# Designing a minibinder against dTDP-4-dehydrorhamnose 3,5-epimerase

The target is dTDP-4-dehydrorhamnose 3,5-epimerase from Acidimicrobiia.

Target sequence: MKATRSDAAGFAEVHEAYFSRVDPDAVRAWKRHSEMTVNVVVPVGHVRFVVAVDDETFQEFDLGPEHDYGRLTIEPGIWFGFKGGEEGGLVLNLANILHRPDEADGAELEHFDYIW

Starting binder: SEEEEELLELAYVLAEALEEFRDSDEEFTYYSPDGYKIHLIRVDENKLNVEIIKKFPDGEILTLDFELVERN

This is the structural model for those sequences.
């Protein structure tokens, strides 16, 4: 296994990861990154991710240790949102360590015709 | 894949450390049963410095050092 500290020789960038504590039934949508590849896991609880394929088509992913566990990858330019399950959850985005500062777009829930 | 399993394992261990890290704490070290050492240092209100170390049986050492930012 290989890993390098962000302050090691040959690196000049600060590496960032992100987390969110999502309350039960809380909805956080819609978000789009211009440059970041999102790689999220939900190691605690349950969080449903919704990815807009286009204005009318959505993909749903139920993440959590007792659900479809695993990593969800969302490429730049794709709109997504998420909703906490009945117990809420912890979202970790660990995977994009070499990228420019995050330039995220936001939109109101009504931007897409999805019923949460 | 082996890489995906390692990422998930890491995410779960980090989550365990975060669950024990209180809002009032400035620094916390978590030792997992599987041999991870996770060192959390508060940088500011919504940002932690994270160092993760694990020694493998073949003598290789995983070291990760990054900032972990809370987003709402």

Every structure and binding outcome here is a computational prediction, not a measurement.

## Round 1

Problem: How does the A15L/F66H variant bind compared with the starting design?

Solution: It is predicted to bind far more weakly, so the start remains the running best. Originally, Ala15 in the binder's helix 1 rests against target Pro43, and Phe66 in strand 4 against target His15 and Ala17. The variant finds no reliable pose, perhaps through crowding at 15 or added polarity at 66.

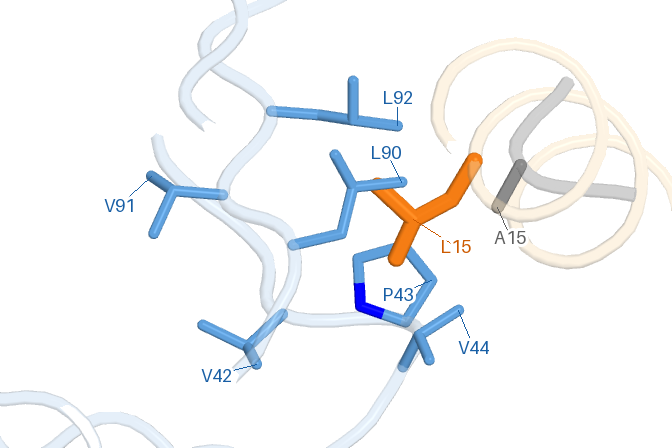
A15L laid onto the earlier pose near target Pro43, Val44 and Leu90, with the old side chain gray, the new one orange and target residues blue. Throughout, dashed lines are the polar contacts of just the one model drawn; the text goes by what most predictions agree on, which may be fewer bonds.

## Round 2

Problem: What is the call on E6S/A11N: keep, cut or indifferent?

Solution: Cut; predicted binding worsens sharply. Helix position 6 has no lasting contact either way. Ala11 touches target Val41, while Asn11 also reaches Leu92 and Leu94, and binder Leu7 loses target Leu94. A polar amide probably suits this greasy patch poorly.

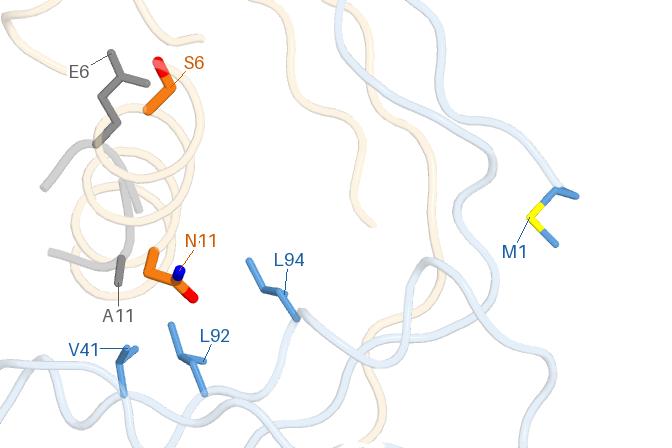
A11N and E6S with target Val41, Leu92 and Leu94.

## Round 3

Problem: How does binding shift, if at all, with L62V/R71D?

Solution: Predicted binding hardly shifts, and the running best stays. In the binder's tail, Asp71 replaces repulsion from target Lys31 with a salt bridge, but gives up target Tyr18 and Arg28. Strand residue 62 leaves target Ala3 and the pose moves, so gains and losses may cancel.

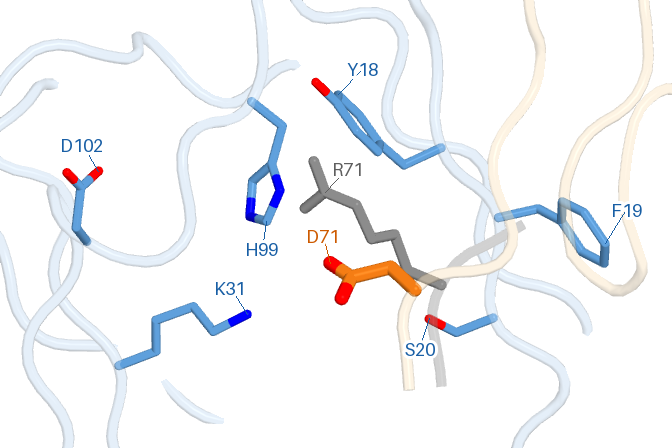
R71D with target Tyr18, Phe19, Ser20 and Lys31.

## Round 4

Problem: How does E67I/R71V compare with the running best?

Solution: It is predicted to bind more tightly and becomes the running best. Strand residue Ile67 keeps the backbone hydrogen bonds to target His15 and Ala17 without placing a negative charge beside Glu16. Val71 loses the bond to target Arg28, but retains Tyr18 packing and no longer repels Lys31. Relieving either charge clash could explain the gain.

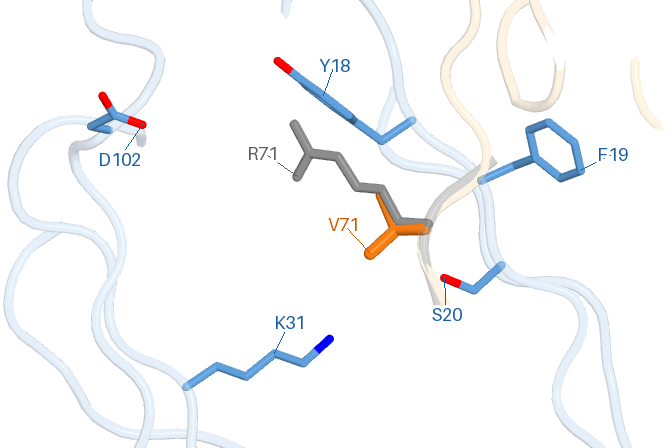
R71V with target Tyr18, Phe19, Ser20 and Lys31.

## Round 5

Problem: Keep, cut or indifferent on L8F/F66D?

Solution: Cut; predicted binding collapses, leaving no dependable pose. Helix residue Leu8 normally fits against target Val41 and Gly70, where a ring may be too bulky. Aspartate at 66 puts charge where phenylalanine covered target His15 and Ala17. Either could be responsible.

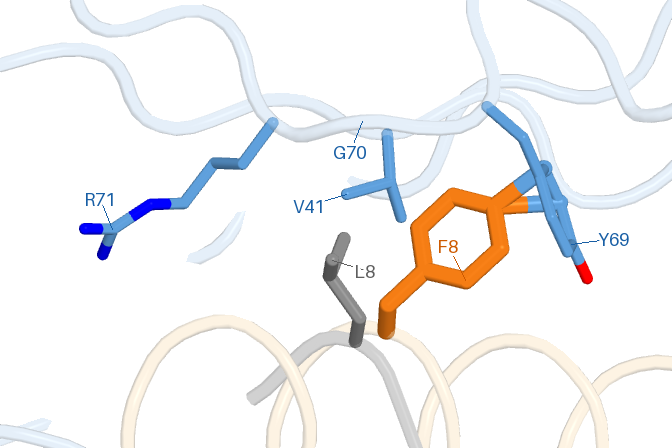
L8F with target Val41, Tyr69 and Gly70.

## Round 6

Problem: Does L7E/I61L shift binding?

Solution: No appreciable shift is predicted, so neither mutation is adopted. Helix position 7 exchanges packing on target Leu94 for a salt bridge with target Arg71, apparently an even trade. Strand position 61 loses only a faint touch on target Thr4.

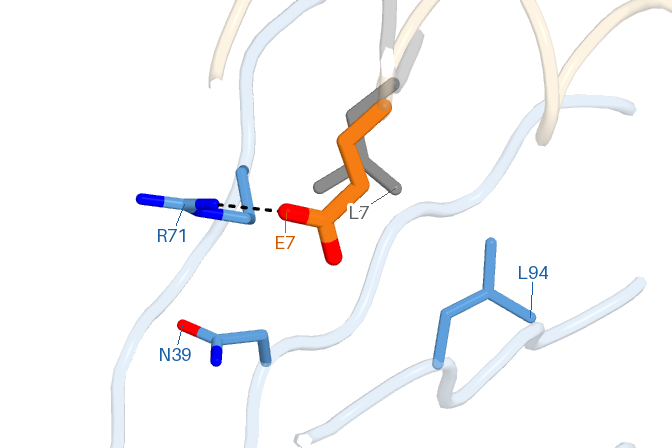
L7E with target Arg71 and Leu94.

## Round 7

Problem: How does E6I/L68W bind relative to the running best?

Solution: Much more weakly, by prediction. Position 6 still lacks steady contact. Strand residue Leu68 lies on target Ala17, Tyr18 and Phe19; tryptophan adds Leu92, but the pose moves and the helix loses contacts with target Pro43 and Arg21. The large ring may pry the helix away.

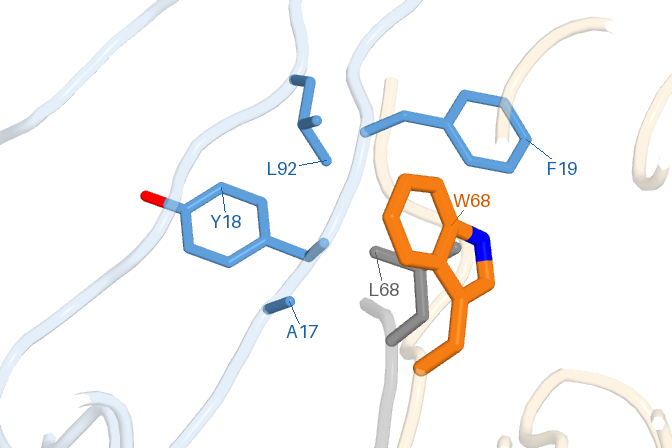
L68W with target Ala17, Tyr18, Phe19 and Leu92.

## Round 8

Problem: What is the verdict on I67F/E70L?

Solution: Cut; modelled binding worsens. In strand 4, Phe67 loses the backbone bond to target His15, while Leu70 meets target Phe19 as glutamate did. Binder Lys47 gains a salt bridge with target Glu16, but Ala11 leaves target Val41. Poorer strand pairing and helix seating may outweigh the gains.

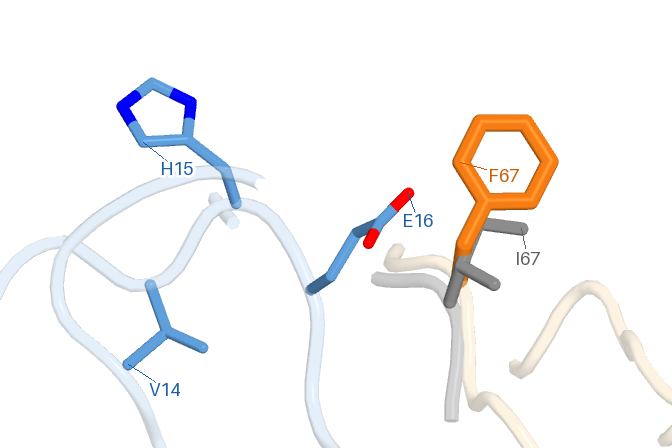
I67F with target Val14, His15 and Glu16.

## Round 9

Problem: Which way, if any, does L18S/L68G move binding?

Solution: Steeply downward in the prediction, with no convincing pose. Helix residue Leu18 and strand residue Leu68 both ordinarily press on target Phe19. Serine and glycine remove that hydrophobic cover, and glycine may also loosen the strand.

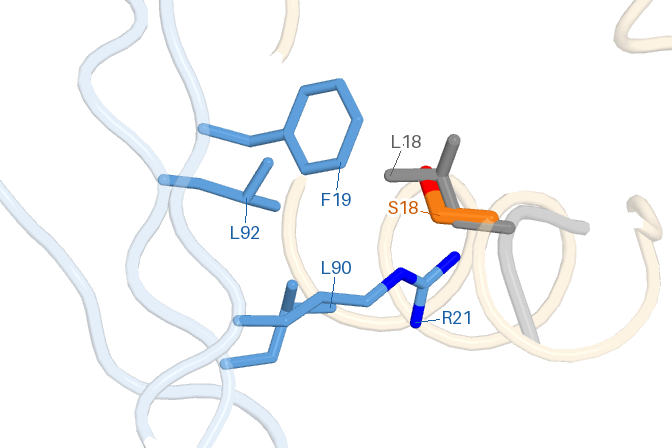
L18S laid onto the earlier pose near target Phe19, Arg21 and Leu90.

## Round 10

Problem: How does E4L/L7N compare with the running best?

Solution: It is expected to bind more weakly. Helix position 4 only grazes target Arg71 either way. Asn7 merely brushes the target's Leu94, where leucine packed, and unlike glutamate forms no salt bridge, which may leave the loss uncompensated.

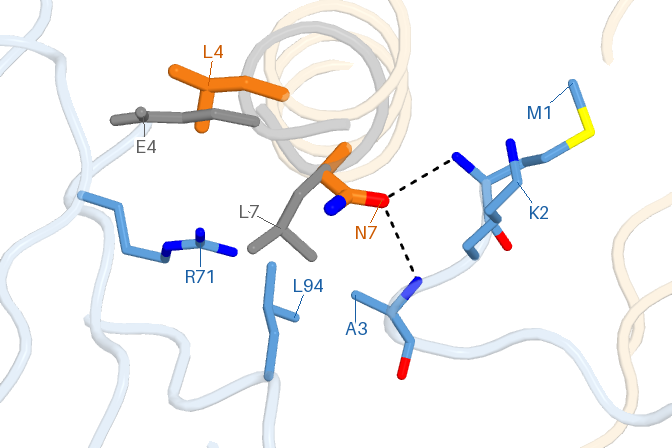
L7N and E4L with target Ala3, Arg71 and Leu94.

## Round 11

Problem: Is L14I/L68T a keep, a cut or indifferent?

Solution: Cut; predicted binding falls heavily and no trustworthy pose emerges. Helix residue Leu14 normally contacts target Leu92, and isoleucine's branching near the backbone may spoil that fit. Thr68 is shorter and more polar than leucine, probably a poor cover for target Ala17 through Phe19.

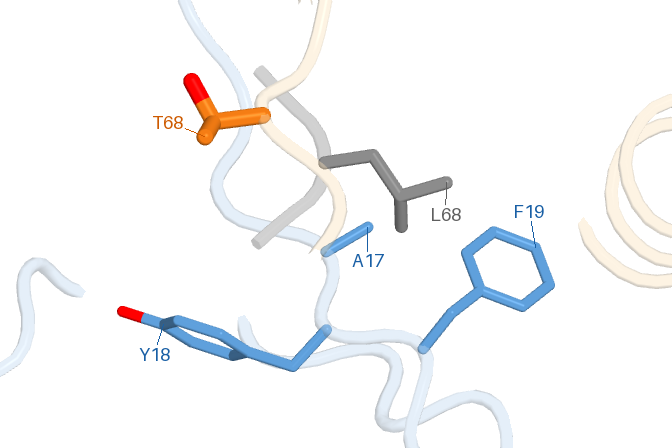
L68T with target Ala17, Tyr18 and Phe19.

## Round 12

Problem: How does binding shift, if at all, with L68K/N72Q?

Solution: It shifts far downward in the model, which yields no reliable pose. The binder's terminal Asn72 only skims target Arg28, so the likelier cause is lysine bringing charge onto Leu68's hydrophobic site beside target Phe19.

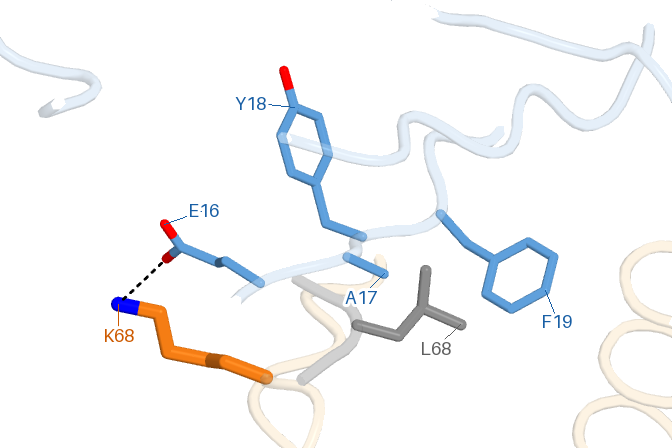
L68K with target Glu16, Ala17, Tyr18 and Phe19.

## Round 13

Problem: How does A11F/E60Y bind compared with the running best?

Solution: More weakly, by prediction. Phe11 extends beyond target Val41 to Leu92 and Leu94, and strand residue Tyr60 newly meets target Arg5. Added contacts do not explain a decline, though the asparagine and phenylalanine variants together suggest limited room at 11.

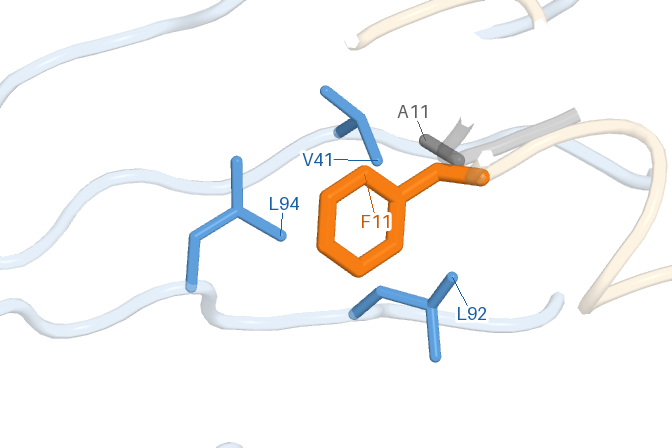
A11F with target Val41, Leu92 and Leu94.

## Round 14

Problem: What is the call on F21Y/E70Y?

Solution: Cut; computed binding worsens greatly. Loop position 21 loses a faint contact with target Arg21. Tyr70 still lies against target Phe19, but binder Leu18 and Glu19 lose target Arg21 and Val44, respectively. The ring may displace this end of the helix.

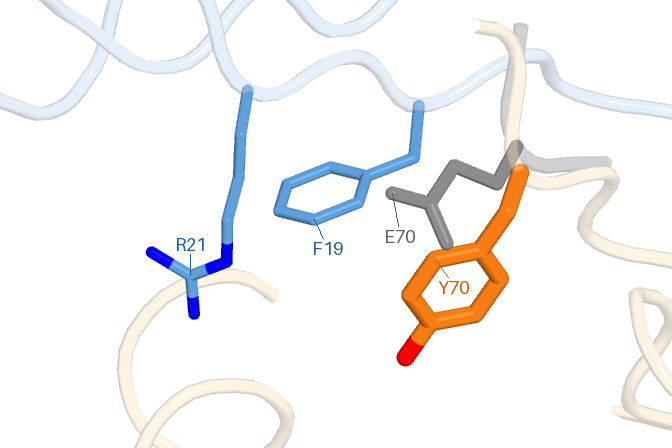
E70Y with target Phe19 and Arg21.

## Round 15

Problem: Does binding shift with E3A/V69I?

Solution: It is predicted to shift upward, giving a new running best. Helix residue Ala3 meets target Ala9, where glutamate had no steady partner. Strand residue Ile69 preserves Tyr18 packing and backbone bonds to target Ala17 and Phe19. Binder Leu7, Leu8 and Leu10 gain contacts with target Arg71, Tyr69 and Phe11, respectively, while Tyr12 leaves target Pro43. The helix may sit better, though neither mutation can be credited alone.

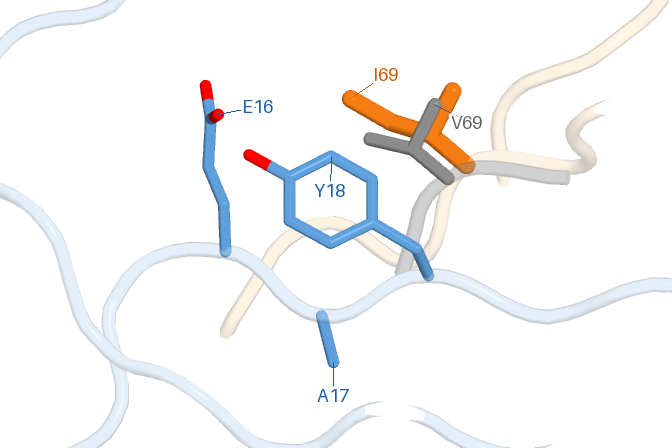
V69I with target Glu16, Ala17 and Tyr18.

## Round 16

Problem: How does L62V/L64K compare with the running best?

Solution: It is predicted to bind more weakly. Strand position 62 lacks steady contact either way, but Lys64 abandons leucine's packing on target Phe11. The pose moves and binder Leu10 also leaves that ring, suggesting it needs hydrophobic partners.

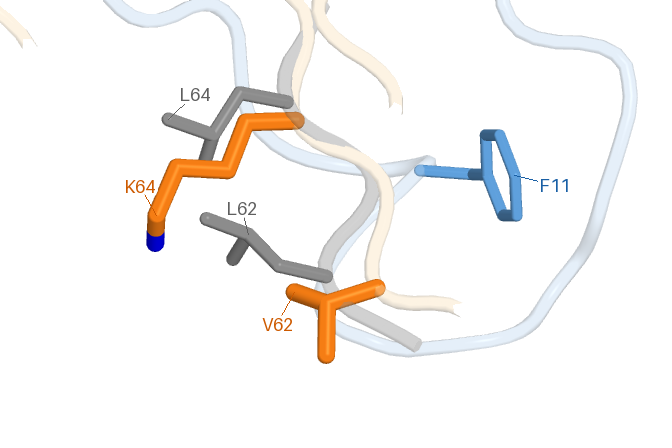
L64K and L62V with target Phe11.

## Round 17

Problem: Keep, cut or indifferent on L18F/E70D?

Solution: Cut; predicted binding drops sharply. Phe18 packs against target Phe19 and Leu90, where leucine now makes only light contact nearby. The shorter Asp70 scarcely reaches target Phe19, and binder Val71 loses its bond to target Ser20. The strand's end may be unsettled.

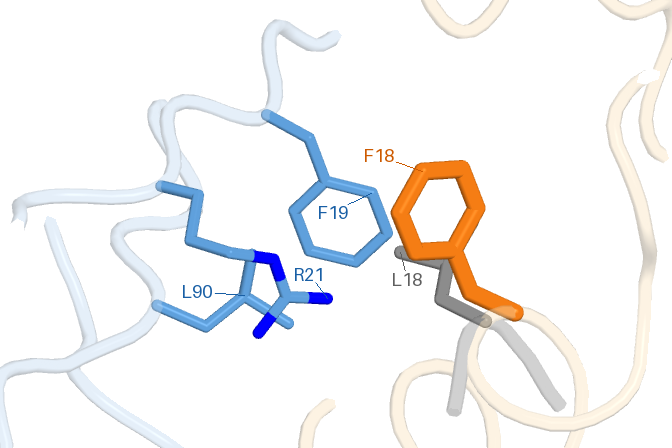
L18F with target Phe19, Arg21 and Leu90.

## Round 18

Problem: What shift, if any, comes with Y12F/E70Y?

Solution: A large downward one is predicted. Helix residue Phe12 keeps a backbone bond to target Tyr69 but loses tyrosine's packing there and on Pro65. Tyr70 retains target Phe19, while binder Leu68 loses target Tyr18. Both E70Y variants fare badly, casting suspicion on that mutation without isolating it.

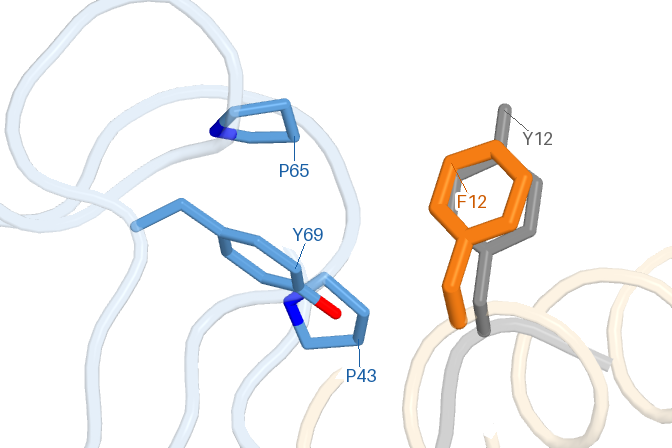
Y12F with target Pro43, Pro65 and Tyr69.

## Round 19

Problem: How does Y36H/L68F bind relative to the running best?

Solution: Far more weakly, by prediction, with no dependable pose. Binder Tyr36, in strand 2, has no lasting target contact, though it could support the fold. Phe68 stays hydrophobic, suggesting that the site on target Ala17 through Phe19 also demands leucine's shape.

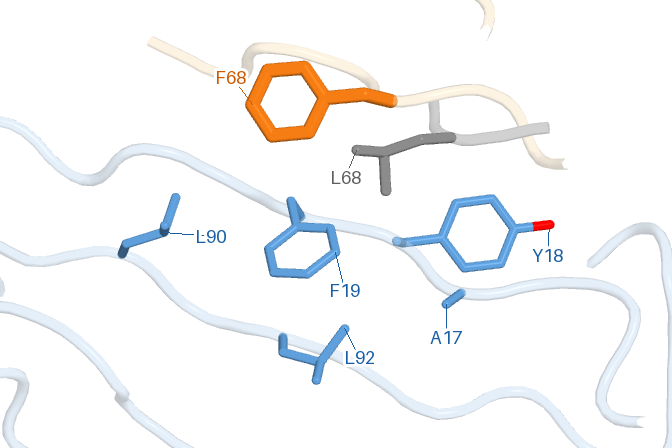
L68F with target Ala17, Tyr18, Phe19 and Leu92.

## What this target wants

The overall best carries E67I and R71V from round 4 and E3A and V69I from round 15. It is predicted to bind far better than the start, with a confidently modelled interface.

Final binder: SEAEEELLELAYVLAEALEEFRDSDEEFTYYSPDGYKIHLIRVDENKLNVEIIKKFPDGEILTLDFILIEVN

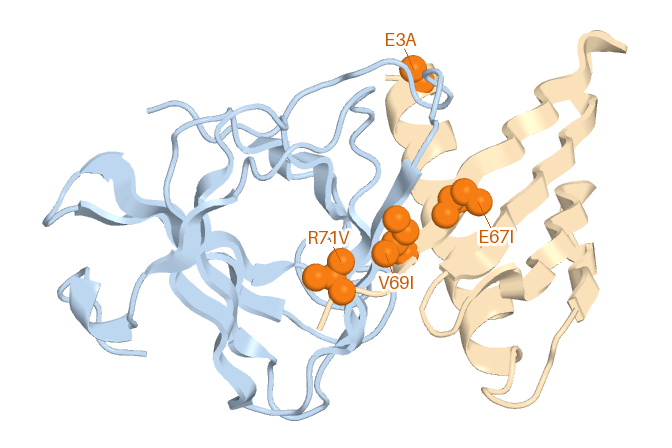
The final complex, with the target pale blue, the binder pale orange and side chains that differ from the start as orange spheres.

The predictions favor a binder strand whose residues 67, 69 and 71 pair backbone to backbone with target His15, Ala17 and Phe19, and carry branched, uncharged side chains. Along that strand they favor Leu64 against target Phe11, Phe66 over Val14, His15 and Ala17, and Glu70 beside Phe19. Leu68 appears especially demanding: every variant replacing it fares far worse.

On the helix, they favor alanines at 3, 11 and 15, facing target Ala9, Val41 and Pro43, and leucines at 8, 10 and 14, facing target Val41, Phe11 and Leu92. Binder Tyr12 rests on target Pro65 and Tyr69, Glu19 pairs with target Arg21, and position 7 accepts leucine or, apparently, a salt-bridging glutamate.

Because mutations come in pairs, these individual preferences are inferences. Overall, the predictions argue against like charges near target Glu16 and Lys31, polar groups on the hydrophobic patches, and bulky replacements at binder positions 11, 68 and 70, even when they add contacts.